Biochemist: The target is an Enterococcus acylphosphatase: MSQAVVKYRMNVAGVVQGVGFRYMTKILADELGINGTVKNEMDGSVTIEAVGNYQDMSLFIERVKASPAPYGRVDKFQIEKDTTIPDYTKFKVTY

The starting antibody Fv, numbered sequentially along each chain, is: VH: QVQLVQSGAEVKKPGSSVKVSCKASGYTDDVETYNWVRQAPGQGLEWMGRILTVLPGADYNGKFKGRVTITADKSTSTAYMELSSLRSEDTAVYYCARRDDRLLAAAYWGQGTLVTVSS VL: DIVMTQTPLSLPVTPGEPASISCRSSKSLVNSNGIRYIYWYLQKPGQSPQLLIYQASKRASGVPDRFSGSGSGTDFTLKISRVEAEDVGVYYCAQGLGYPITFGGGTKVEIK

Folding the sequences together gives this model.
Amino acid sequence: MSQAVVKYRMNVAGVVQGVGFRYMTKILADELGINGTVKNEMDGSVTIEAVGNYQDMSLFIERVKASPAPYGRVDKFQIEKDTTIPDYTKFKVTY
Amino acid sequence: QVQLVQSGAEVKKPGSSVKVSCKASGYTDDVETYNWVRQAPGQGLEWMGRILTVLPGADYNGKFKGRVTITADKSTSTAYMELSSLRSEDTAVYYCARRDDRLLAAAYWGQGTLVTVSS
Amino acid sequence: DIVMTQTPLSLPVTPGEPASISCRSSKSLVNSNGIRYIYWYLQKPGQSPQLLIYQASKRASGVPDRFSGSGSGTDFTLKISRVEAEDVGVYYCAQGLGYPITFGGGTKVEIK
Repeated sequence: MSQAVVKYRMNVAGVVQGVGFRYMTKILADELGINGTVKNEMDGSVTIEAVGNYQDMSLFIERVKASPAPYGRVDKFQIEKDTTIPDYTKFKVTY
Repeated sequence: QVQLVQSGAEVKKPGSSVKVSCKASGYTDDVETYNWVRQAPGQGLEWMGRILTVLPGADYNGKFKGRVTITADKSTSTAYMELSSLRSEDTAVYYCARRDDRLLAAAYWGQGTLVTVSS
Repeated sequence: DIVMTQTPLSLPVTPGEPASISCRSSKSLVNSNGIRYIYWYLQKPGQSPQLLIYQASKRASGVPDRFSGSGSGTDFTLKISRVEAEDVGVYYCAQGLGYPITFGGGTKVEIK
């Protein structure tokens, strides 16, 4: 049985811009079936909006926290449930 | 360094339930992953499920058909695994294990809790 | 479920000689990010499992360099270049690509 859809907003800081972090996050999301967005922030962090089932989301969270990009490094990880996130049907890099 | 200490051994009758605790020390993180793995005497390792502390609920091995409930108490850094409707084949050592984020693997293991189910 | 088939089941060895343990998965354990989600554990007699090799080939902290891991796709190997007495125990491969997490059946390494 599939679990209910969960929606989470993540913000990651560290070596996360200029290292392919957004691209590798999209690749990871597409492989896991996570929909949403990933965006660079002006303060050097990256914000992710994610929509998916519990099992896929749990894998996504774990792997984002470990950095999906080989030369990236997540030094700070913030996450919160956010039911206002749209029901995205794909995962996109945004600005 | 993370250290995991589990509750003590238990002897149970068939049809009853057991709840094993796993307390983590030297670690404070809002996002933690606790796995439960069991090992019957002379047998291999069997993953039972896990909890990611920021998400509601847990992931379970379907082999247990809803007999397993995994929970966590963030305020005490303690994870729990409850197994209901016990059978003699549930006699095993039950391990908790915590994931290391960088290794993407269960790297820290508790000492194990022997649960004996006998009539 | 991803099935992990581990061979041999029993591996008697002479100290100082090499040993090799094989693990085959029913599905590729490599994602597009290049990470190989396969792990090797050693359970020494009377002890909890301990992580030896993560992500196919990387040694965990404190693991001697006589232990090495290799492979890709669905076929993976743990090698011990020179077996020592303290290496006895049961070795398990495990996959961490998907849930449920699954283990190989184990390989008992013992001194003959």

Structural biologist: Every structure and binding outcome here is a prediction, with no measurement behind it.

Biochemist: What happens with VH leucine 104 to lysine?

Structural biologist: This CDR-H3 leucine rests against target Ala66. Computed binding goes down, so the starting design remains the template. The variant cannot be placed reliably, but a charge may suit this nonpolar contact poorly.

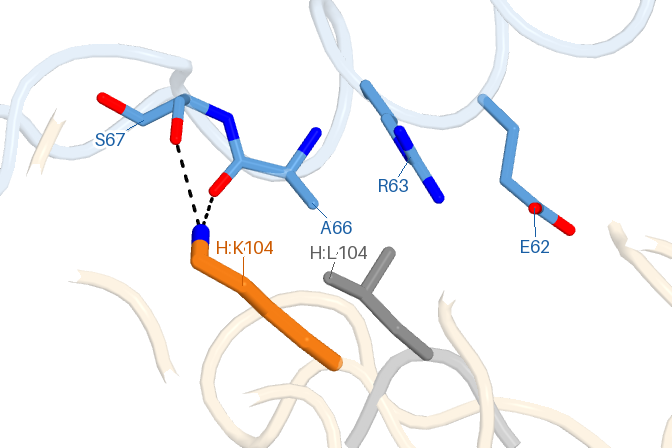
VH leucine 104 to lysine near target Glu62, Arg63 and Ala66, with the old side chain gray, the new one orange and target residues blue. Dashes in these pictures mark polar contacts in a single prediction; only those that persist from model to model count as bonds in the text.

Biochemist: And VH leucine 55 to tyrosine with VL leucine 97 to aspartate?

Structural biologist: VH Leu55, in CDR-H2, nestles among target Tyr8, Tyr54, Met57, Ser58 and Ile61. VL Leu97, in CDR-L3, makes a backbone hydrogen bond to target Arg63. The pair badly underperforms in silico. No dependable pose emerges, and neither swap can be blamed individually.

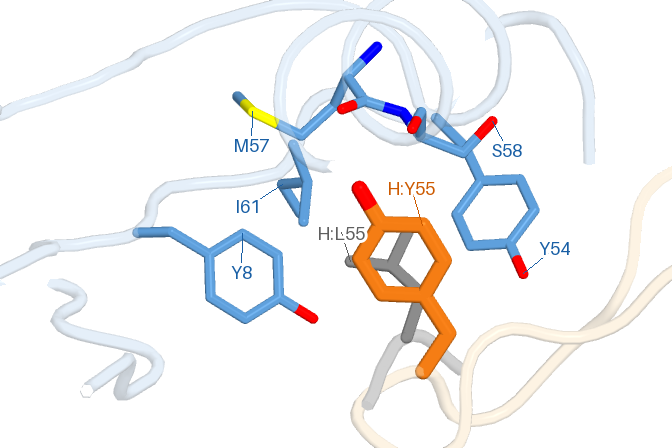
VH leucine 55 to tyrosine, with target Tyr8, Tyr54 and Ile61.

Biochemist: What about VH leucine 55 to phenylalanine with VL tyrosine 37 to phenylalanine?

Structural biologist: The leucine occupies that same largely hydrophobic patch, while VL Tyr37, in CDR-L1, lies against target Arg63. Computed binding falls sharply. The placement is again uncertain, so contacts cannot explain the drop.

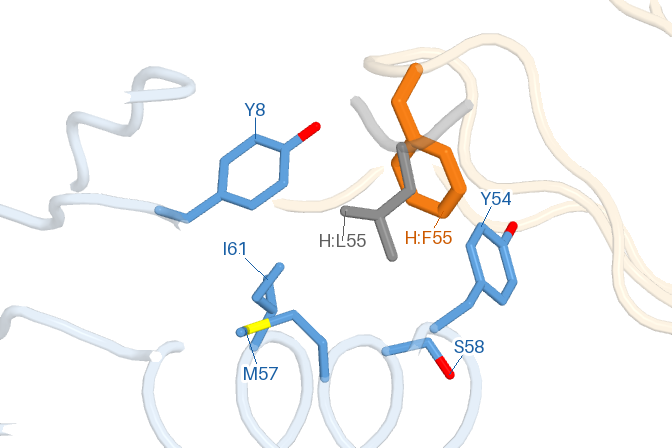
VH leucine 55 to phenylalanine, overlaid on the template's pose, near target Tyr8, Tyr54 and Ile61.

Biochemist: How about VH proline 56 to aspartate with VL asparagine 33 to leucine?

Structural biologist: The CDR-H2 proline only grazes target Tyr8 and Tyr54, as the CDR-L1 asparagine does target Met24 and Pro68. Computed binding goes up greatly, and this variant becomes the template. VH Asp56 forms a salt bridge with target Lys81, VL Leu33 meets target Met24, Ile27 and Pro68, and VL Tyr37 gains a hydrogen bond to target Arg63. Both charge pairing and burial of nonpolar surface plausibly help, though their shares cannot be separated.

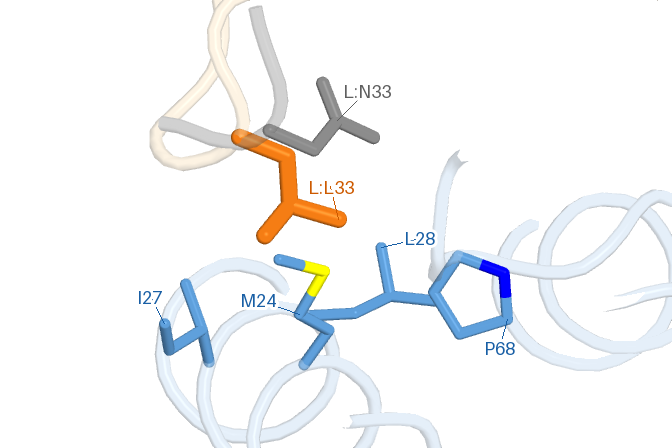
VL asparagine 33 to leucine, with target Met24, Ile27, Leu28 and Pro68.

Biochemist: What does VH arginine 99 to tyrosine do?

Structural biologist: This CDR-H3 arginine lies against target Glu62 and forms a salt bridge with it. The swap is predicted to be strongly deleterious. Tyrosine keeps the contact without the bridge, so either the missing charge or the rigid ring could be responsible.

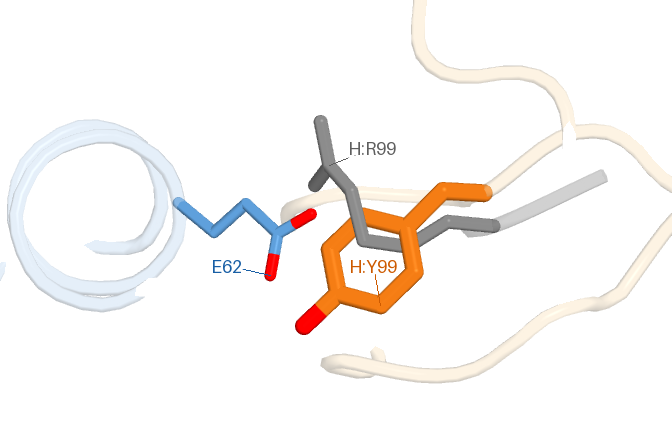
VH arginine 99 to tyrosine beside target Glu62.

Biochemist: And VL tyrosine 37 to phenylalanine by itself?

Structural biologist: The tyrosine now both leans on target Arg63 and hydrogen-bonds to it. This variant outperforms the template in silico and replaces it. The ring still meets the arginine, without the hydrogen bond. VL Leu33 also reaches target Leu28, while VL Ser32 loses its backbone hydrogen bond to target Glu31. Removing the hydroxyl may let the loop settle better against the hydrophobic surface.

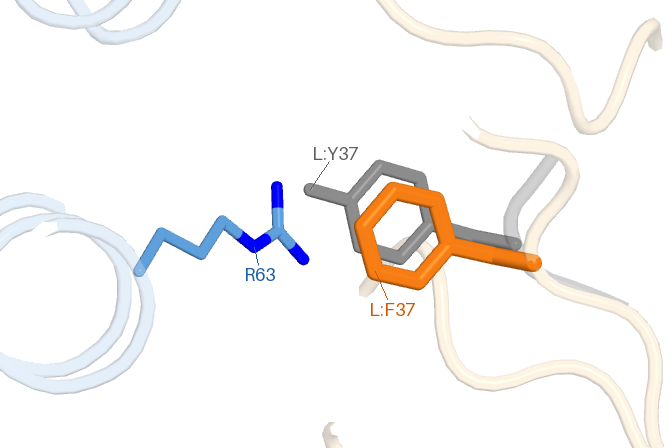
VL tyrosine 37 to phenylalanine beside target Arg63.

Biochemist: How does VH leucine 104 to lysine fare on this template?

Structural biologist: Here the leucine contacts target Glu62, Arg63 and Ala66. Computed binding goes down steeply. Lysine merely brushes target Ala66 and Ser67, which suggests that a snug nonpolar fit is lost with no compensating charge pair.

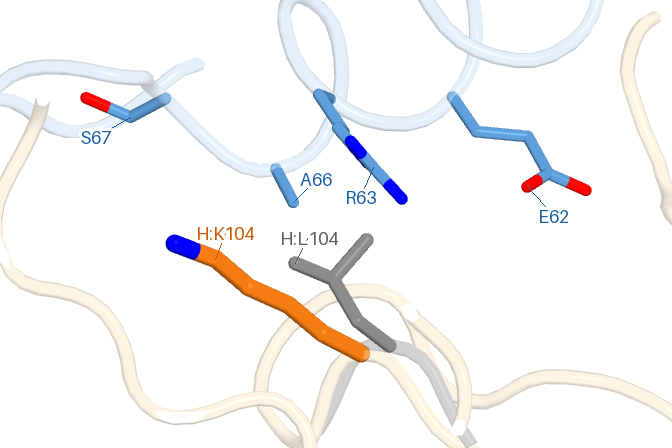
VH leucine 104 to lysine, with target Glu62, Arg63, Ala66 and Ser67.

Biochemist: What about VL phenylalanine 37 to glutamate?

Structural biologist: The ring sits against target Arg63, and replacing it is predicted to be highly deleterious. Glutamate does form a salt bridge with that arginine. However, despite some gains elsewhere, VH Leu104 leaves target Arg63 and Ala66, and VL Asn31 leaves target Glu31. The bridge apparently cannot repay the lost packing.

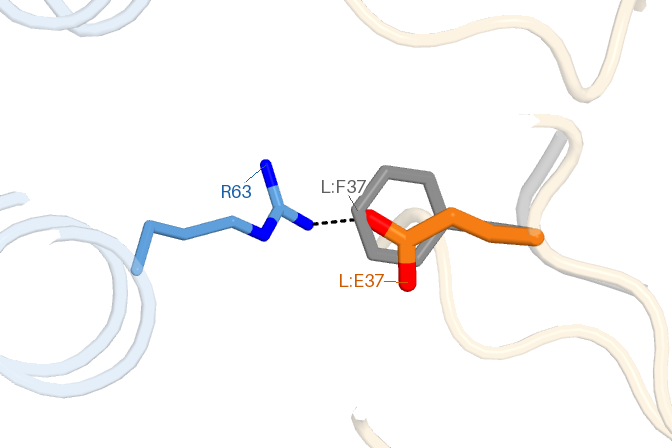
VL phenylalanine 37 to glutamate beside target Arg63.

Biochemist: And VL leucine 97 to tyrosine with VL glycine 98 to threonine?

Structural biologist: The leucine has its backbone bond to target Arg63, and the glycine makes no lasting contact. The pair is predicted to be neutral, so the template stays. Tyrosine preserves the bond, and threonine only skims target Leu59. A main-chain interaction probably leaves some freedom in the side chain.

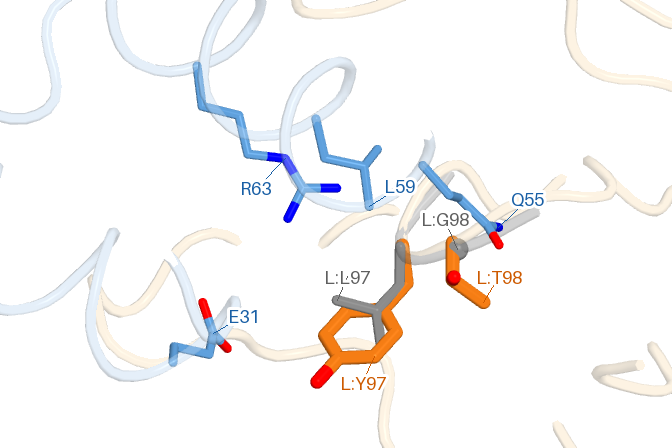
VL leucine 97 to tyrosine and glycine 98 to threonine, with target Leu59 and Arg63.

Biochemist: What does VH arginine 99 to tyrosine do now that VL Phe37 is present?

Structural biologist: The arginine still pairs with target Glu62. In silico, the variant underperforms by a wide margin. The antibody adopts a different pose, with the tyrosine against target Gly18 and Val19, perhaps because the original arrangement accommodates the ring poorly.

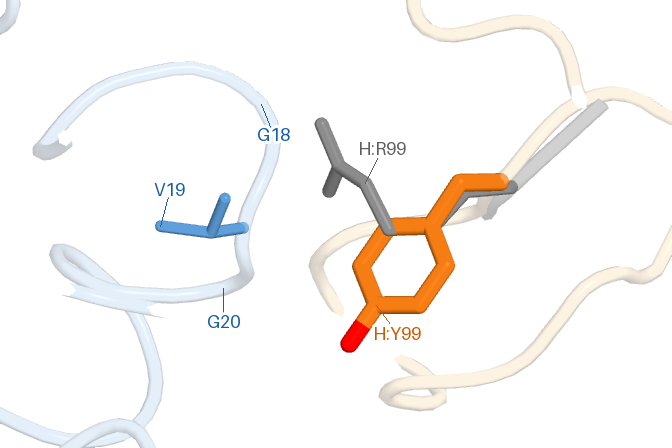
VH arginine 99 to tyrosine near target Gly18 and Val19, with the template overlaid on the new pose.

Biochemist: How about VH glycine 57 to methionine?

Structural biologist: This CDR-H2 glycine makes a backbone hydrogen bond to target Tyr54. Computed binding goes down. Methionine reaches target Tyr8, Tyr54, Met57, Ser58 and Ile61, but the hydrogen bond disappears, as does the bridge from VH Asp56 to target Lys81. It may distort the loop by competing for the patch VH Leu55 already covers.

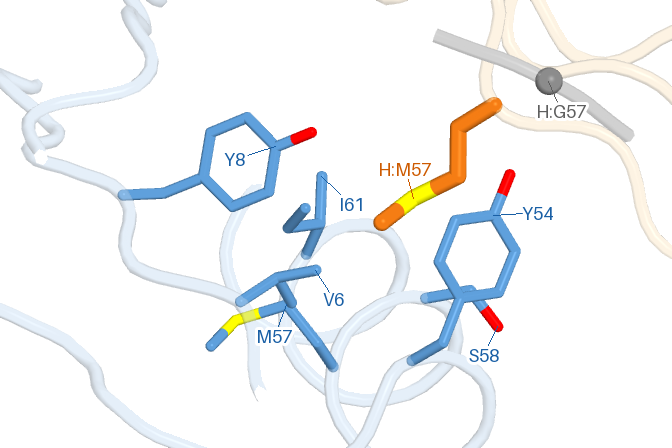
VH glycine 57 to methionine near target Tyr8, Tyr54 and Ile61, with the template overlaid on the new pose.

Biochemist: And VH arginine 99 to serine?

Structural biologist: Again the arginine's partner is target Glu62. Computed binding is essentially unchanged, and the template is kept. Serine hardly reaches the glutamate, so the salt bridge looks dispensable. Tyrosine's penalty therefore more likely comes from its bulky ring than from the lost charge.

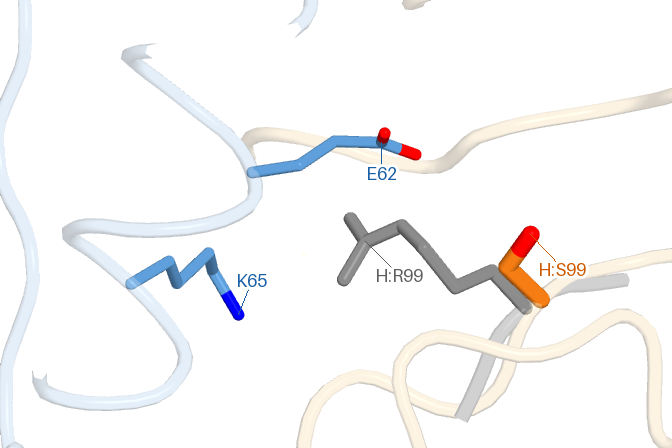
VH arginine 99 to serine, with target Glu62 and Lys65.

Biochemist: What if VH arginine 99 to tyrosine and VH leucine 104 to lysine come together?

Structural biologist: Both original residues touch target Glu62, and the leucine also covers target Arg63 and Ala66. The combination is predicted to be deleterious. Tyrosine contacts the glutamate without a bridge, lysine touches target Ala66 and hydrogen-bonds to its backbone, and VH Thr33 loses its hydrogen bond to target Glu62. The lysine's new bond might explain why the drop is milder than with either swap alone.

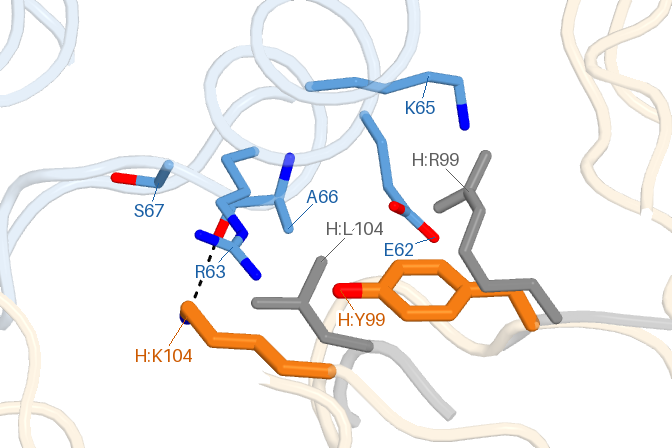
VH arginine 99 to tyrosine and leucine 104 to lysine, with target Glu62, Arg63 and Ala66.

Biochemist: What about VH leucine 55 to tyrosine on its own?

Structural biologist: The leucine fits among target Tyr8, Tyr54, Ser58 and Ile61. Computed binding drops markedly. Tyrosine adds a hydrogen bond to the backbone of target Ser58 but loses target Ile61, and VH Asp56 loses its bridge to target Lys81. The site seems to suit a compact aliphatic group, consistent with both earlier variants carrying a ring here.

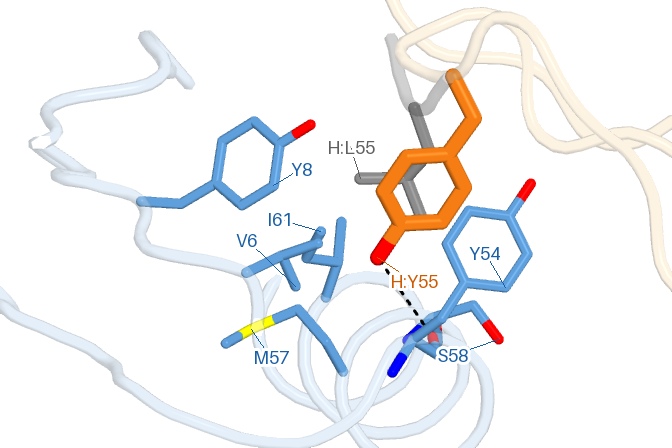
VH leucine 55 to tyrosine, with target Tyr8, Tyr54, Ser58 and Ile61.

Biochemist: And VL phenylalanine 37 to lysine?

Structural biologist: That removes the ring lying against target Arg63. The variant severely underperforms in silico and has no trustworthy pose. Repulsion between the positive charges is plausible, although the glutamate result suggests that losing the ring matters too.

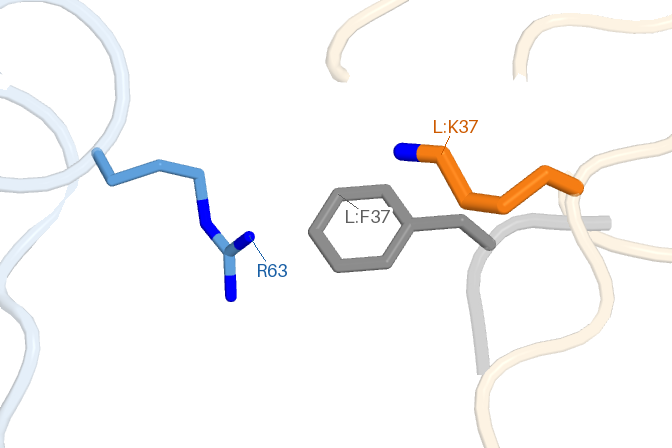
VL phenylalanine 37 to lysine beside target Arg63.

Biochemist: How about VH aspartate 101 to lysine with VL phenylalanine 37 to isoleucine?

Structural biologist: The CDR-H3 aspartate forms a salt bridge with target Lys65, and the phenylalanine contacts target Arg63. Computed binding goes far down, and the placement is unreliable. Charge reversal and ring loss could each hurt, but this variant cannot distinguish them.

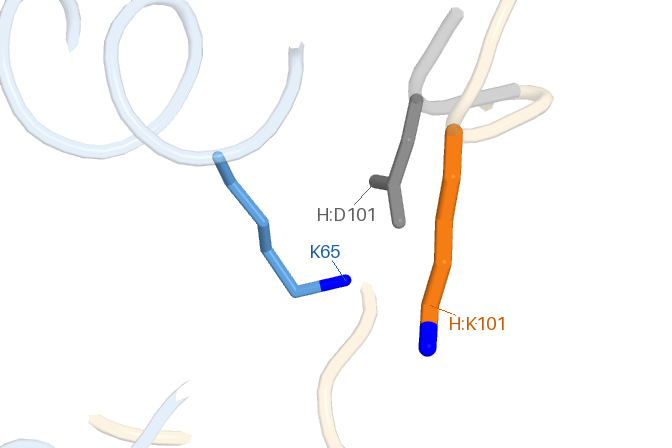
VH aspartate 101 to lysine, overlaid on the template's pose, beside target Lys65.

Biochemist: Which design comes out best overall?

Structural biologist: The one carrying VH proline 56 to aspartate, VL asparagine 33 to leucine and VL tyrosine 37 to phenylalanine. It far outperforms the start in silico, with a confidently predicted interface. Its sequence is: VH: QVQLVQSGAEVKKPGSSVKVSCKASGYTDDVETYNWVRQAPGQGLEWMGRILTVLDGADYNGKFKGRVTITADKSTSTAYMELSSLRSEDTAVYYCARRDDRLLAAAYWGQGTLVTVSS VL: DIVMTQTPLSLPVTPGEPASISCRSSKSLVNSLGIRFIYWYLQKPGQSPQLLIYQASKRASGVPDRFSGSGSGTDFTLKISRVEAEDVGVYYCAQGLGYPITFGGGTKVEIK

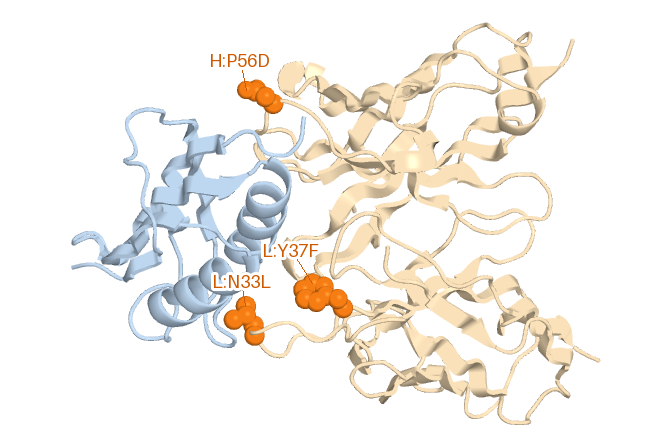
The final complex, with the target pale blue, the binder pale orange and side chains that differ from the start as orange spheres.

Biochemist: So what does this target want from a binder?

Structural biologist: The predictions favor nonpolar side chains along the target helix running through Ile61, Arg63 and Ala66: leucines at VH 55 and 104, and phenylalanine at VL 37. They also favor, as a pair, a leucine at VL 33 on the hydrophobic patch around target Met24 and Ile27, and an aspartate at VH 56 facing target Lys81.

The favored design keeps VH Gly57 with its backbone bond to target Tyr54. It also retains VH Asp29 and Asp101 against target Lys65, and VH Arg50 against target Glu62, though no variant isolates those bridges. VL 97 and 98 appear tolerant, and VH 99 accepts arginine or serine.

The predictions argue against aromatic rings at VH 55, tyrosine at VH 99, methionine at VH 57, lysine at VH 104 and either charge at VL 37. An added salt bridge or hydrogen bond is not expected to help when it costs the surrounding packing.